# Designing an antibody Fv against SpaK

The target was the surface presentation of antigens protein SpaK from Pandoraea.

Target sequence: MNYDVATLVRNTLSMLGCDQQRVSDFDNHSTITLSFFRTPDINILEIDGNIWFHSIFDFRDFDEIKSRSNEIIKIMMTPYEWSLSRSIGLTAGNEQIEQLAVINPEYLNGRTNLCEALQDFYQHLKEIIQPS

Starting Fv, with heavy (HC) and light (LC) chains each numbered sequentially: VH: DVQLQESGPSLVKPSQTLSLTCSVTGDELFLDSWSWIRKFPGNRLEYMGYVRSLTSPFYNPSLKSRISITRDTSKNQYYLDLNSVTTEDTATYYCANKTLNYWGQGTLVTVSA VL: DIVLTQSPATLSVTPGNSVSLSCRASQSVSFFLHWYQQKSHESPRLLIKYADNLESGIPSRFSGSGSGTDFTLSINSVETEDFGMYFCQQAYSGLQTFGGGTKLEIK

The two are predicted to dock like this:
């Protein structure tokens, strides 16, 4: 690992002008949470030196997604070069639905690259949920 | 829920800089991206570019020597500067979000001596 | 640049009849093609996203189809409020581009 992931993430959030009150780091375990008014939280995690973006959907939100499944499939097929899998995933977890992506380490050579990834993940989340 | 409004002069002289402001209202806009589009007489639409919070803006290559798109997140405002305008830059200018599902009302800018 | 060619340039129709508008891309844009309506003195309005997904609040008489290079916007039983300009737009490449438009007018 050629970088301190926690420092990189904190610097990225500062560059984005993120209000400190939106950011929580409750357990000191390399998880940073961004909170939004109408959009699910975005969790930024370090696992084995990789940065993950992760959001959790309420069951009510899932029923709305089901009604739009044709559109949702196309949103999920959108490619992202910064993503290790080239996509942002939607998967079922324990009692919830999750949006997640793993950042390709080759795209972490500058703070602006992580900013672009986070902005893409957020926009993708908004397209899936369509908060009103 | 998101609202956009263009403002700026309606008349600009050739060789001057066209400067427009997009004012955006809505929640938590710091991660959003905003675009400028123009519509020429004759109904041709041209995507001019967009800006994100911290990344370099994207510019249409045909404009890249003359265009600047910037932002002021504290005011929720985004700006278009188009340098060295000619009468061919007469158009209705729109701001919109990057996915183009929220549009401003548009502002007609005439470039005339 | 990905060029979108719309045809016909003008389409005259009697209200109540159905029409189809064509958009052809110079190279594949997969499903990343959207359709907009613009009436006189109004801003463009998104109708169809991702080739065939109807935007919320758009009447069900509008529909889209196609993928790759050939796309169609269909309007079943045209109403008087539907007259105006229609544009396709691709979001596949970094530079988004629009078609030249089709004017839908009363016959």
């Amino acid at each position: 690992m050629n970088y301190d992931v926690a420092t990189l993430v904190r610097n990225t959030l500062s560059m984005l002008g993120c209000d400190q009150q939106r950011v929580s780091d409750f357990d000191n375990h390399s998880t940073i949470t961004l909170s939004f008014f109408r959009t699910p939280d975005i969790n930024i995690l370090e696992i084995d030196g990789n940065i993950w973006f992760h959001s959790i959907f309420d069951f009510r939100d899932f029923d709305e997604i089901k009604s739009r499944s044709n559109e949702i499939i196309k949103i999920m097929m959108t490619p992202y070069e910064w993503s290790l899998s080239r996509s942002i995933g939607l998967t079922a977890g324990n009692e919830q639905i999750e949006q997640l992506a793993v950042i390709n380490p080759e795209y972490l050579n500058g703070r602006t690259n992580l900013c672009e990834a986070l902005q893409d993940f957020y926009q993708h989340l908004k397209e899936i949920i369509q908060p009103s | 829920d998101v609202q956009l409004q263009e403002s700026g002069p309606s008349l600009v002289k050739p060789s001057q800089t066209l400067s427009l402001t997009c004012s955006v209202t809505g929640d938590e806009l710091f991660l959003d991206s905003w675009s400028w589009i123009r519509k020429f007489p004759g109904n041709r639409l041209e995507y001019m570019g967009y800006v994100r919070s911290l990344t370099s803006p994207f510019y249409n290559p045909s404009l890249k020597s003359r265009i600047s798109i910037t932002r002021d997140t504290s005011k929720n405002q985004y700006y278009l500067d188009l340098n060295s305008v000619t009468t061919e830059d007469t158009a209705t200018y729109y701001c919109a979000n990057k996915t183009l599902n929220y549009w401003g009302q548009g502002t007609l800018v005439t470039v005339s001596a | 640049d990905i060029v979108l060619t719309q045809s016909p340039a003008t389409l005259s129709v009697t209200p109540g009849n159905s029409v189809s508008l064509s958009c052809r891309a110079s190279q594949s844009v997969s499903f990343f093609l959207h359709w907009y309506q613009q009436k006189s003195h109004e801003s463009p309005r998104l109708l169809i996203k991702y080739a065939d997904n109807l935007e919320s609040g758009i009447p069900s008489r509008f529909s889209g189809s196609g993928s790759g290079t050939d796309f169609t916007l269909s309007i079943n039983s045209v109403e008087t409020e539907d007259f105006g300009m229609y544009f396709c737009q691709q979001a596949y490449s970094g530079l988004q581009t629009f078609g030249g438009g089709t004017k839908l007018e009363i016959k």

Every structure and binding outcome here is a prediction from a modelled interface, not a measurement.

## The light-chain loops and their heavy-chain neighbours

Round 1 introduced HC D27->H + LC F32->I + LC D52->N into the starting design, the first reference. HC D27 had grazed target F37 and R38, LC F32 had rested on target T78, and LC D52 had formed a salt bridge with target K74. The variant was predicted to bind worse and was dropped. HC H27 hydrogen-bonded to target K126, but LC I32 made no lasting contact, and LC N52 held K74 by a hydrogen bond alone. Either light-chain loss could have contributed.

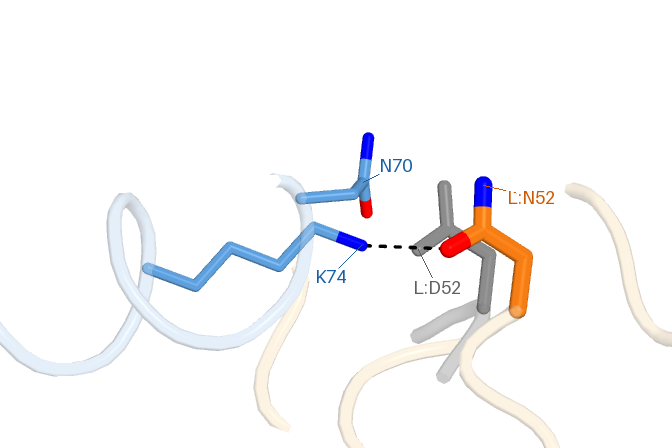
LC D52->N near target N70 and K74, with the old side chain gray, the new one orange and target residues blue. Only one of the repeated predictions is pictured each time, with dashes for its possible hydrogen bonds; only those that persist from model to model count as bonds in the text.

Round 2 combined HC L54->M + LC Y50->W + LC D52->N. HC L54 had lain against target M15. LC Y50 had contacted target K74 and I75 and hydrogen-bonded to E127, while LC D52 paired with K74. Predicted binding was far worse, and the reference stood. No reliable complex emerged, so the cause was unclear, although the mutations removed both a hydroxyl and a charge from this polar patch.

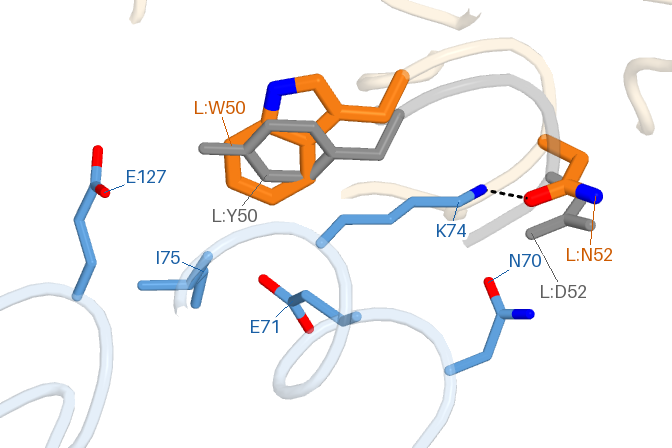
LC Y50->W + LC D52->N with target N70, E71, K74, I75 and E127.

## CDR-H1 and the surface around target F36

Round 3 made a single mutation, HC L31->K, replacing a leucine nestled against target L16, F36 and Y122. This design was predicted to bind far worse and was discarded. Its position on the target could not be modelled with confidence. Placing a charge among hydrophobic side chains probably cost more than lysine's aliphatic stem could repay.

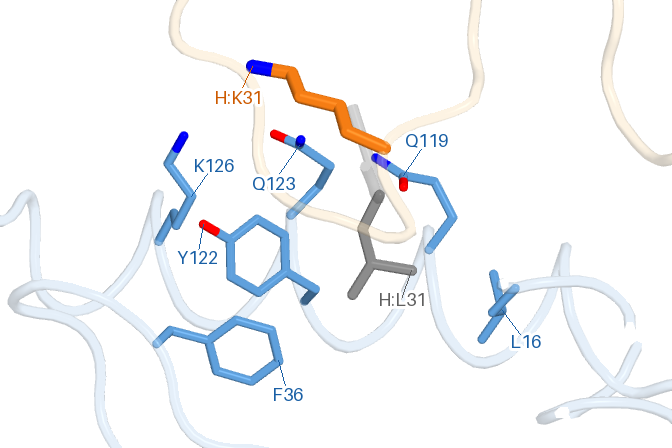
HC L31->K among target L16, F36, Q119 and Y122.

Round 4 tried HC L31->R + HC L54->W + LC Y50->R, altering the contacts with the F36 patch, target M15 and the target's K74 helix, respectively. The prediction was for far worse binding, leaving the reference in place. Again there was no dependable binding mode. A positive charge at HC 31 was a plausible culprit after round 3, but the other mutations could also have mattered.

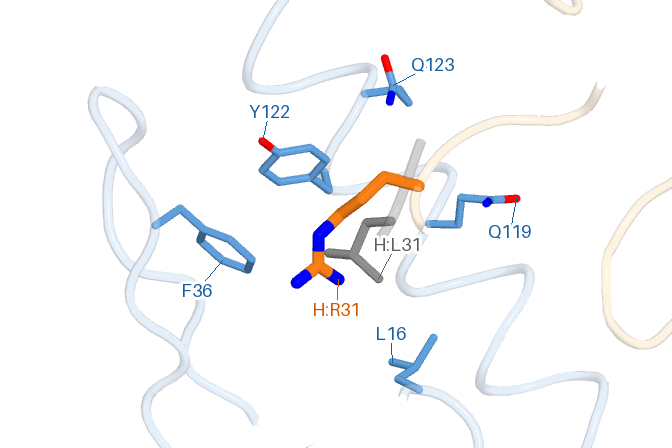
HC L31->R beside target L16, F36 and Y122.

In round 5 the mutations were HC F30->M + LC F32->Y + LC Y50->K. HC F30 had leaned on target C18, R22 and F36, LC F32 on T78, and LC Y50 on K74 and I75, with its bond to E127. The variant was predicted to bind about as well as the reference and was not kept. HC M30 and LC Y32 made only glancing contacts. LC K50 preserved a backbone hydrogen bond to target K74 and formed a salt bridge with E127, while HC E28 gained contacts with target R38 and T39. Gains and losses may have cancelled.

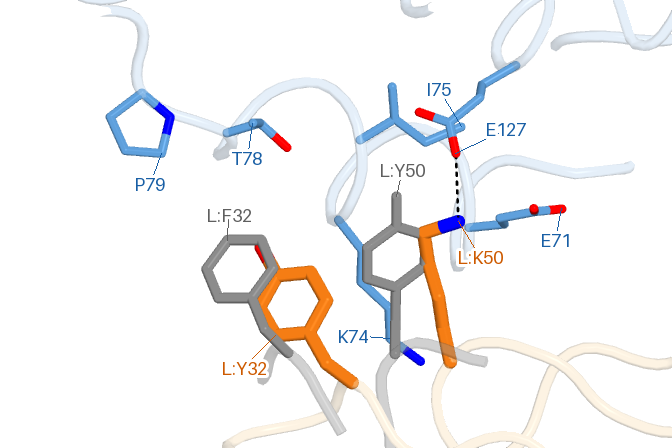
LC Y50->K + LC F32->Y near target K74, I75, T78 and E127.

## CDR-H2 and the helix carrying target Q119

Round 6 brought HC F30->V + HC R52->N + HC S53->T. HC F30 had contacted target C18, R22 and F36, HC R52 had formed a salt bridge with D120, and HC S53 had brushed Q119. Predicted binding was essentially unchanged, so the reference remained. HC V30 retained only target R22, HC N52 settled against Q119, and HC T53 still skimmed Q119. The D120 pairing seemed dispensable, though new contacts from HC E28 to target R38 and T39 may have compensated.

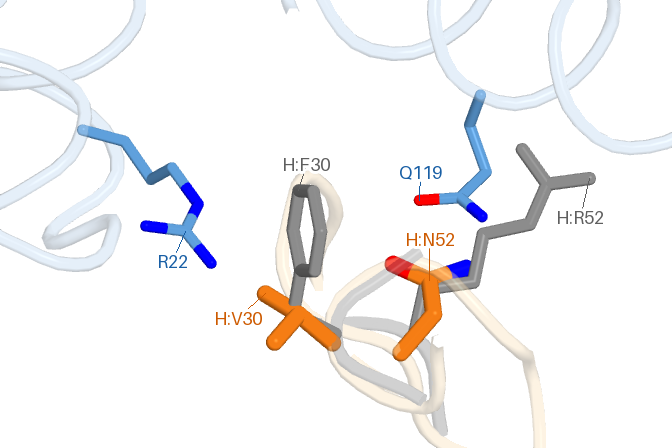
HC F30->V + HC R52->N near target R22 and Q119, with the old binder laid onto the new pose.

Round 7 tested HC T55->V, at a residue with no consistent target contact. It was predicted to bind about the same and was set aside. The valine met target E116, and HC R52 gained a salt bridge to that glutamate, but HC T99 lost target Q123. A nonpolar group beside a charged one apparently offered little.

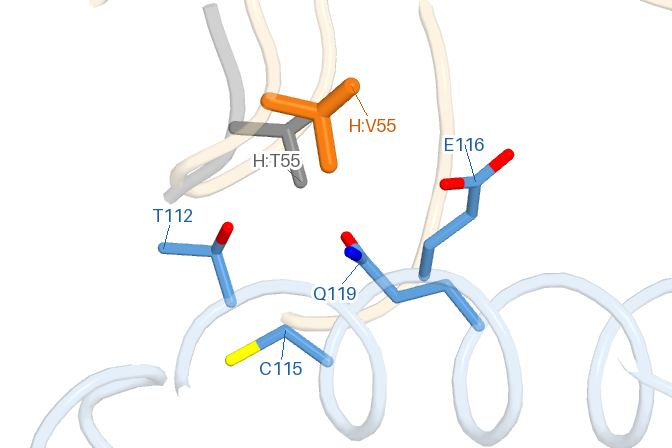
HC T55->V near target T112, C115, E116 and Q119.

In round 8, HC R52->K replaced the arginine paired with target D120. Binding was predicted to be neither better nor worse, and the reference stayed. The lysine paired with target E116 instead, and HC L54 lost M15. Together with round 6, this suggested that HC 52 could accept different polar residues and partners.

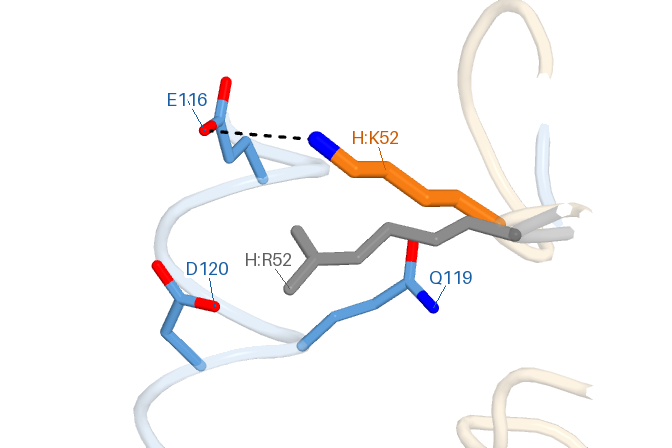
HC R52->K with target E116, Q119 and D120.

## CDR-H1 beside target Y122 and K126

Round 9 joined HC L31->G + HC D32->F + LC K49->G. HC L31 had occupied the F36 patch, while HC D32 and LC K49 had formed salt bridges with target K126 and E71, respectively. The result was predicted to bind far worse and was not retained. No trustworthy pose was found. Losing hydrophobic bulk and charge pairs together could explain this, without singling out any mutation.

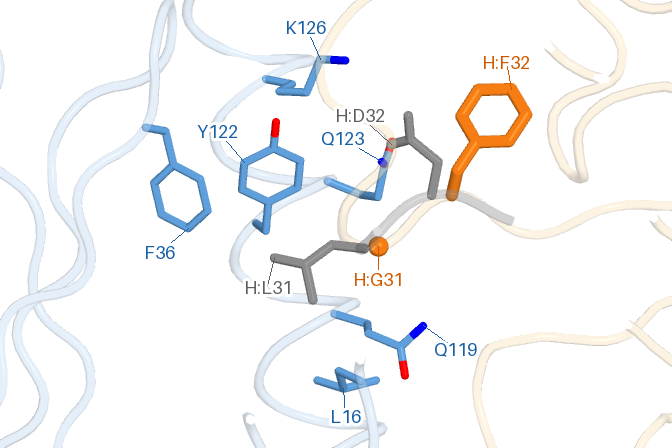
HC L31->G + HC D32->F near target L16, F36, Y122 and K126.

Round 10 used HC L31->W + HC D32->Y + LC Y50->I, changing the leucine against target L16, F36 and Y122, the aspartate paired with K126, and the tyrosine bonded to E127. Far worse binding was predicted, and the reference held. The modelled arrangement was too uncertain to interpret. Tryptophan may have been too large for the site, but the loss of polar partners for K126 and E127 was equally plausible.

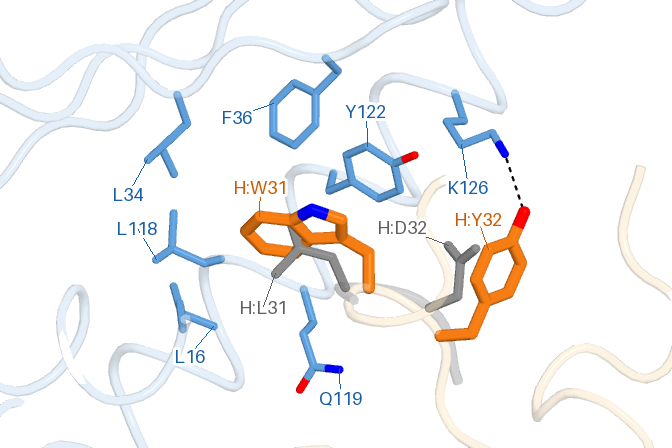
HC L31->W + HC D32->Y with target L16, F36, L118, Y122 and K126.

## The light chain along target N70 to T78

Round 11 made LC F32->Y alone, at the phenylalanine resting on target T78. This design was predicted to bind better and became the reference. The tyrosine hydrogen-bonded to T78, suggesting that a hydroxyl suited the polar threonine better than a bare ring did. Heavy-chain contacts shifted too, including a new salt bridge from HC D27 to target K126. The same tyrosine had made only light contact in round 5, so its benefit may have depended on its neighbours.

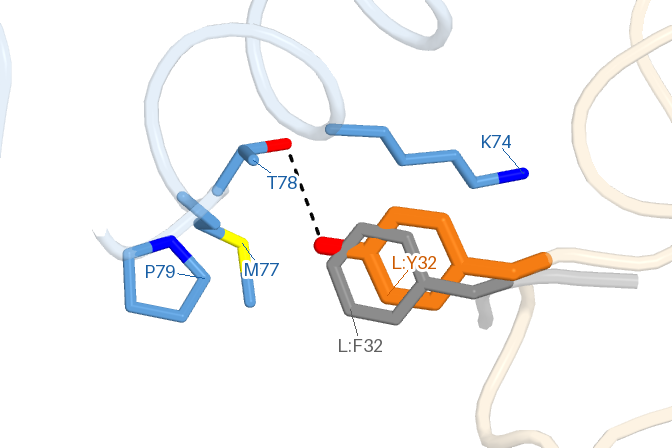
LC F32->Y beside target K74, M77, T78 and P79.

Round 12 applied LC D52->I to the new reference, in which the aspartate hydrogen-bonded to target N70 and formed a salt bridge with K74. The mutant was predicted to bind far worse and was abandoned. Isoleucine only grazed those residues, and several heavy-chain contacts disappeared. Removing the partner of these polar groups was the likely cause, consistent with both earlier designs carrying asparagine here.

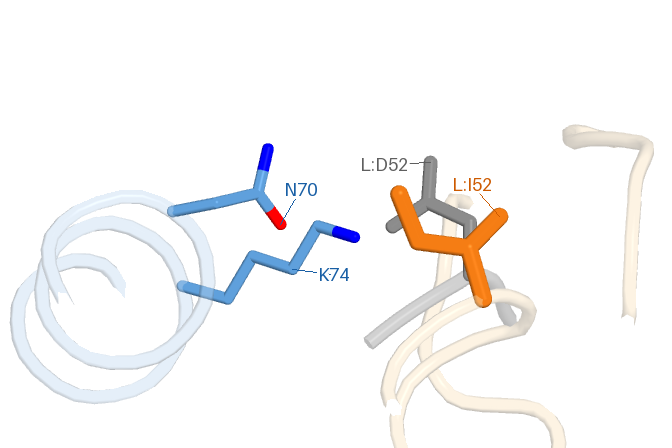
LC D52->I next to target N70 and K74.

## CDR-H1 between target R22 and Y122

Round 13 introduced HC F30->W + HC L31->I + LC N53->V. In the reference, HC F30 touched target C18, R22 and F36, HC L31 touched F36, L118, Q119 and Y122, and LC N53 lay against E71. Better binding was predicted, and all these mutations were carried forward. HC W30 extended the phenylalanine's contacts to target L13 and L16. HC I31 kept the leucine's neighbours and added a backbone hydrogen bond to Q119, while LC V53 stayed against E71. Broader hydrophobic coverage was a reasonable explanation, but no mutation was tested alone.

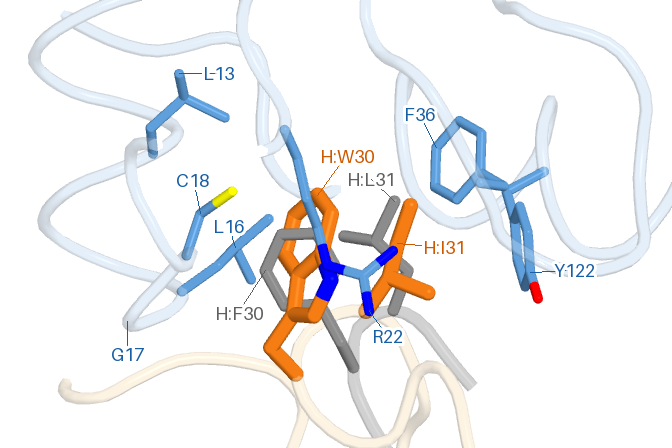
HC F30->W + HC L31->I among target L13, L16, C18, R22, F36 and Y122.

Round 14 tested HC E28->V + HC I31->K + HC D32->F. HC E28 had formed a salt bridge with target R22, hydrogen-bonded to the F37 backbone and lain against F36, F37 and Y122. HC I31 had occupied the F36 patch, and HC D32 had paired with target K126. The variant was predicted to bind far worse than the reference and was dropped. HC V28 lost steady contact, HC K31 kept only F36 and Y122, and HC F32 met Q123 instead of K126. HC W30 also lost target L13 and R22. The missing acids and the charge at HC 31 probably disturbed the loop together.

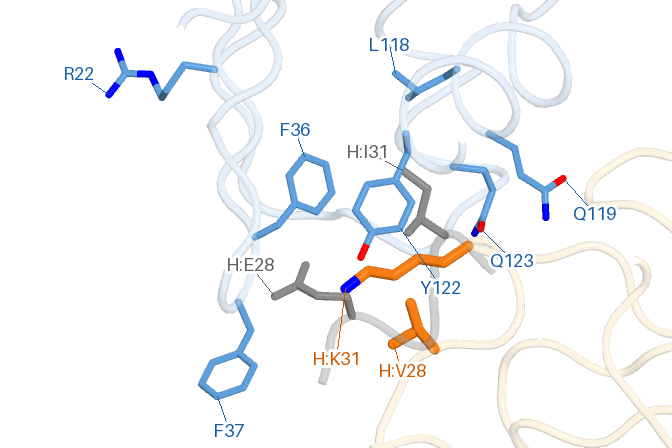
HC I31->K + HC E28->V near target R22, F36, F37, L118 and Y122.

## What SpaK asks of a binder

The best design came from round 13 and carried HC F30->W + HC L31->I + LC F32->Y + LC N53->V. It was predicted to bind far better than the start, with a confidently modelled interface.

Final sequences: VH: DVQLQESGPSLVKPSQTLSLTCSVTGDELWIDSWSWIRKFPGNRLEYMGYVRSLTSPFYNPSLKSRISITRDTSKNQYYLDLNSVTTEDTATYYCANKTLNYWGQGTLVTVSA VL: DIVLTQSPATLSVTPGNSVSLSCRASQSVSFYLHWYQQKSHESPRLLIKYADVLESGIPSRFSGSGSGTDFTLSINSVETEDFGMYFCQQAYSGLQTFGGGTKLEIK

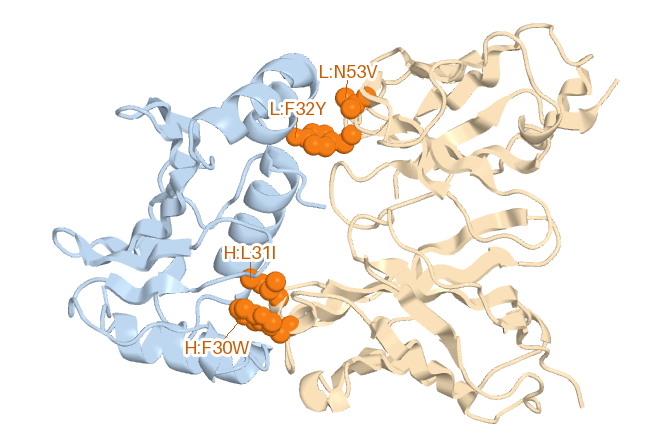
The whole final complex, with the target pale blue, the binder pale orange and side chains that differ from the start as orange spheres.

The predictions favored a hydrophobic CDR-H1 centre flanked by acids. HC 31 suited leucine or isoleucine against target F36 and Y122. Lysine was unfavorable even alone, and designs with arginine, glycine or tryptophan there also fared poorly. HC 30 accepted smaller hydrophobic residues, but tryptophan covered the most target surface. HC E28 and HC D32 complemented target R22 and K126, and designs replacing them with hydrophobic residues scored poorly, though always alongside a mutation at HC 31.

On the light chain, the predictions favored aspartate at LC 52 for target N70 and K74, and tyrosine at LC 32 for T78. LC 50 appeared to suit tyrosine or lysine, each of which reached target E127. HC 52 and HC 55 tolerated the substitutions tried without gain. The clearest things to avoid were a positive charge at HC 31 and a hydrophobic replacement for LC D52.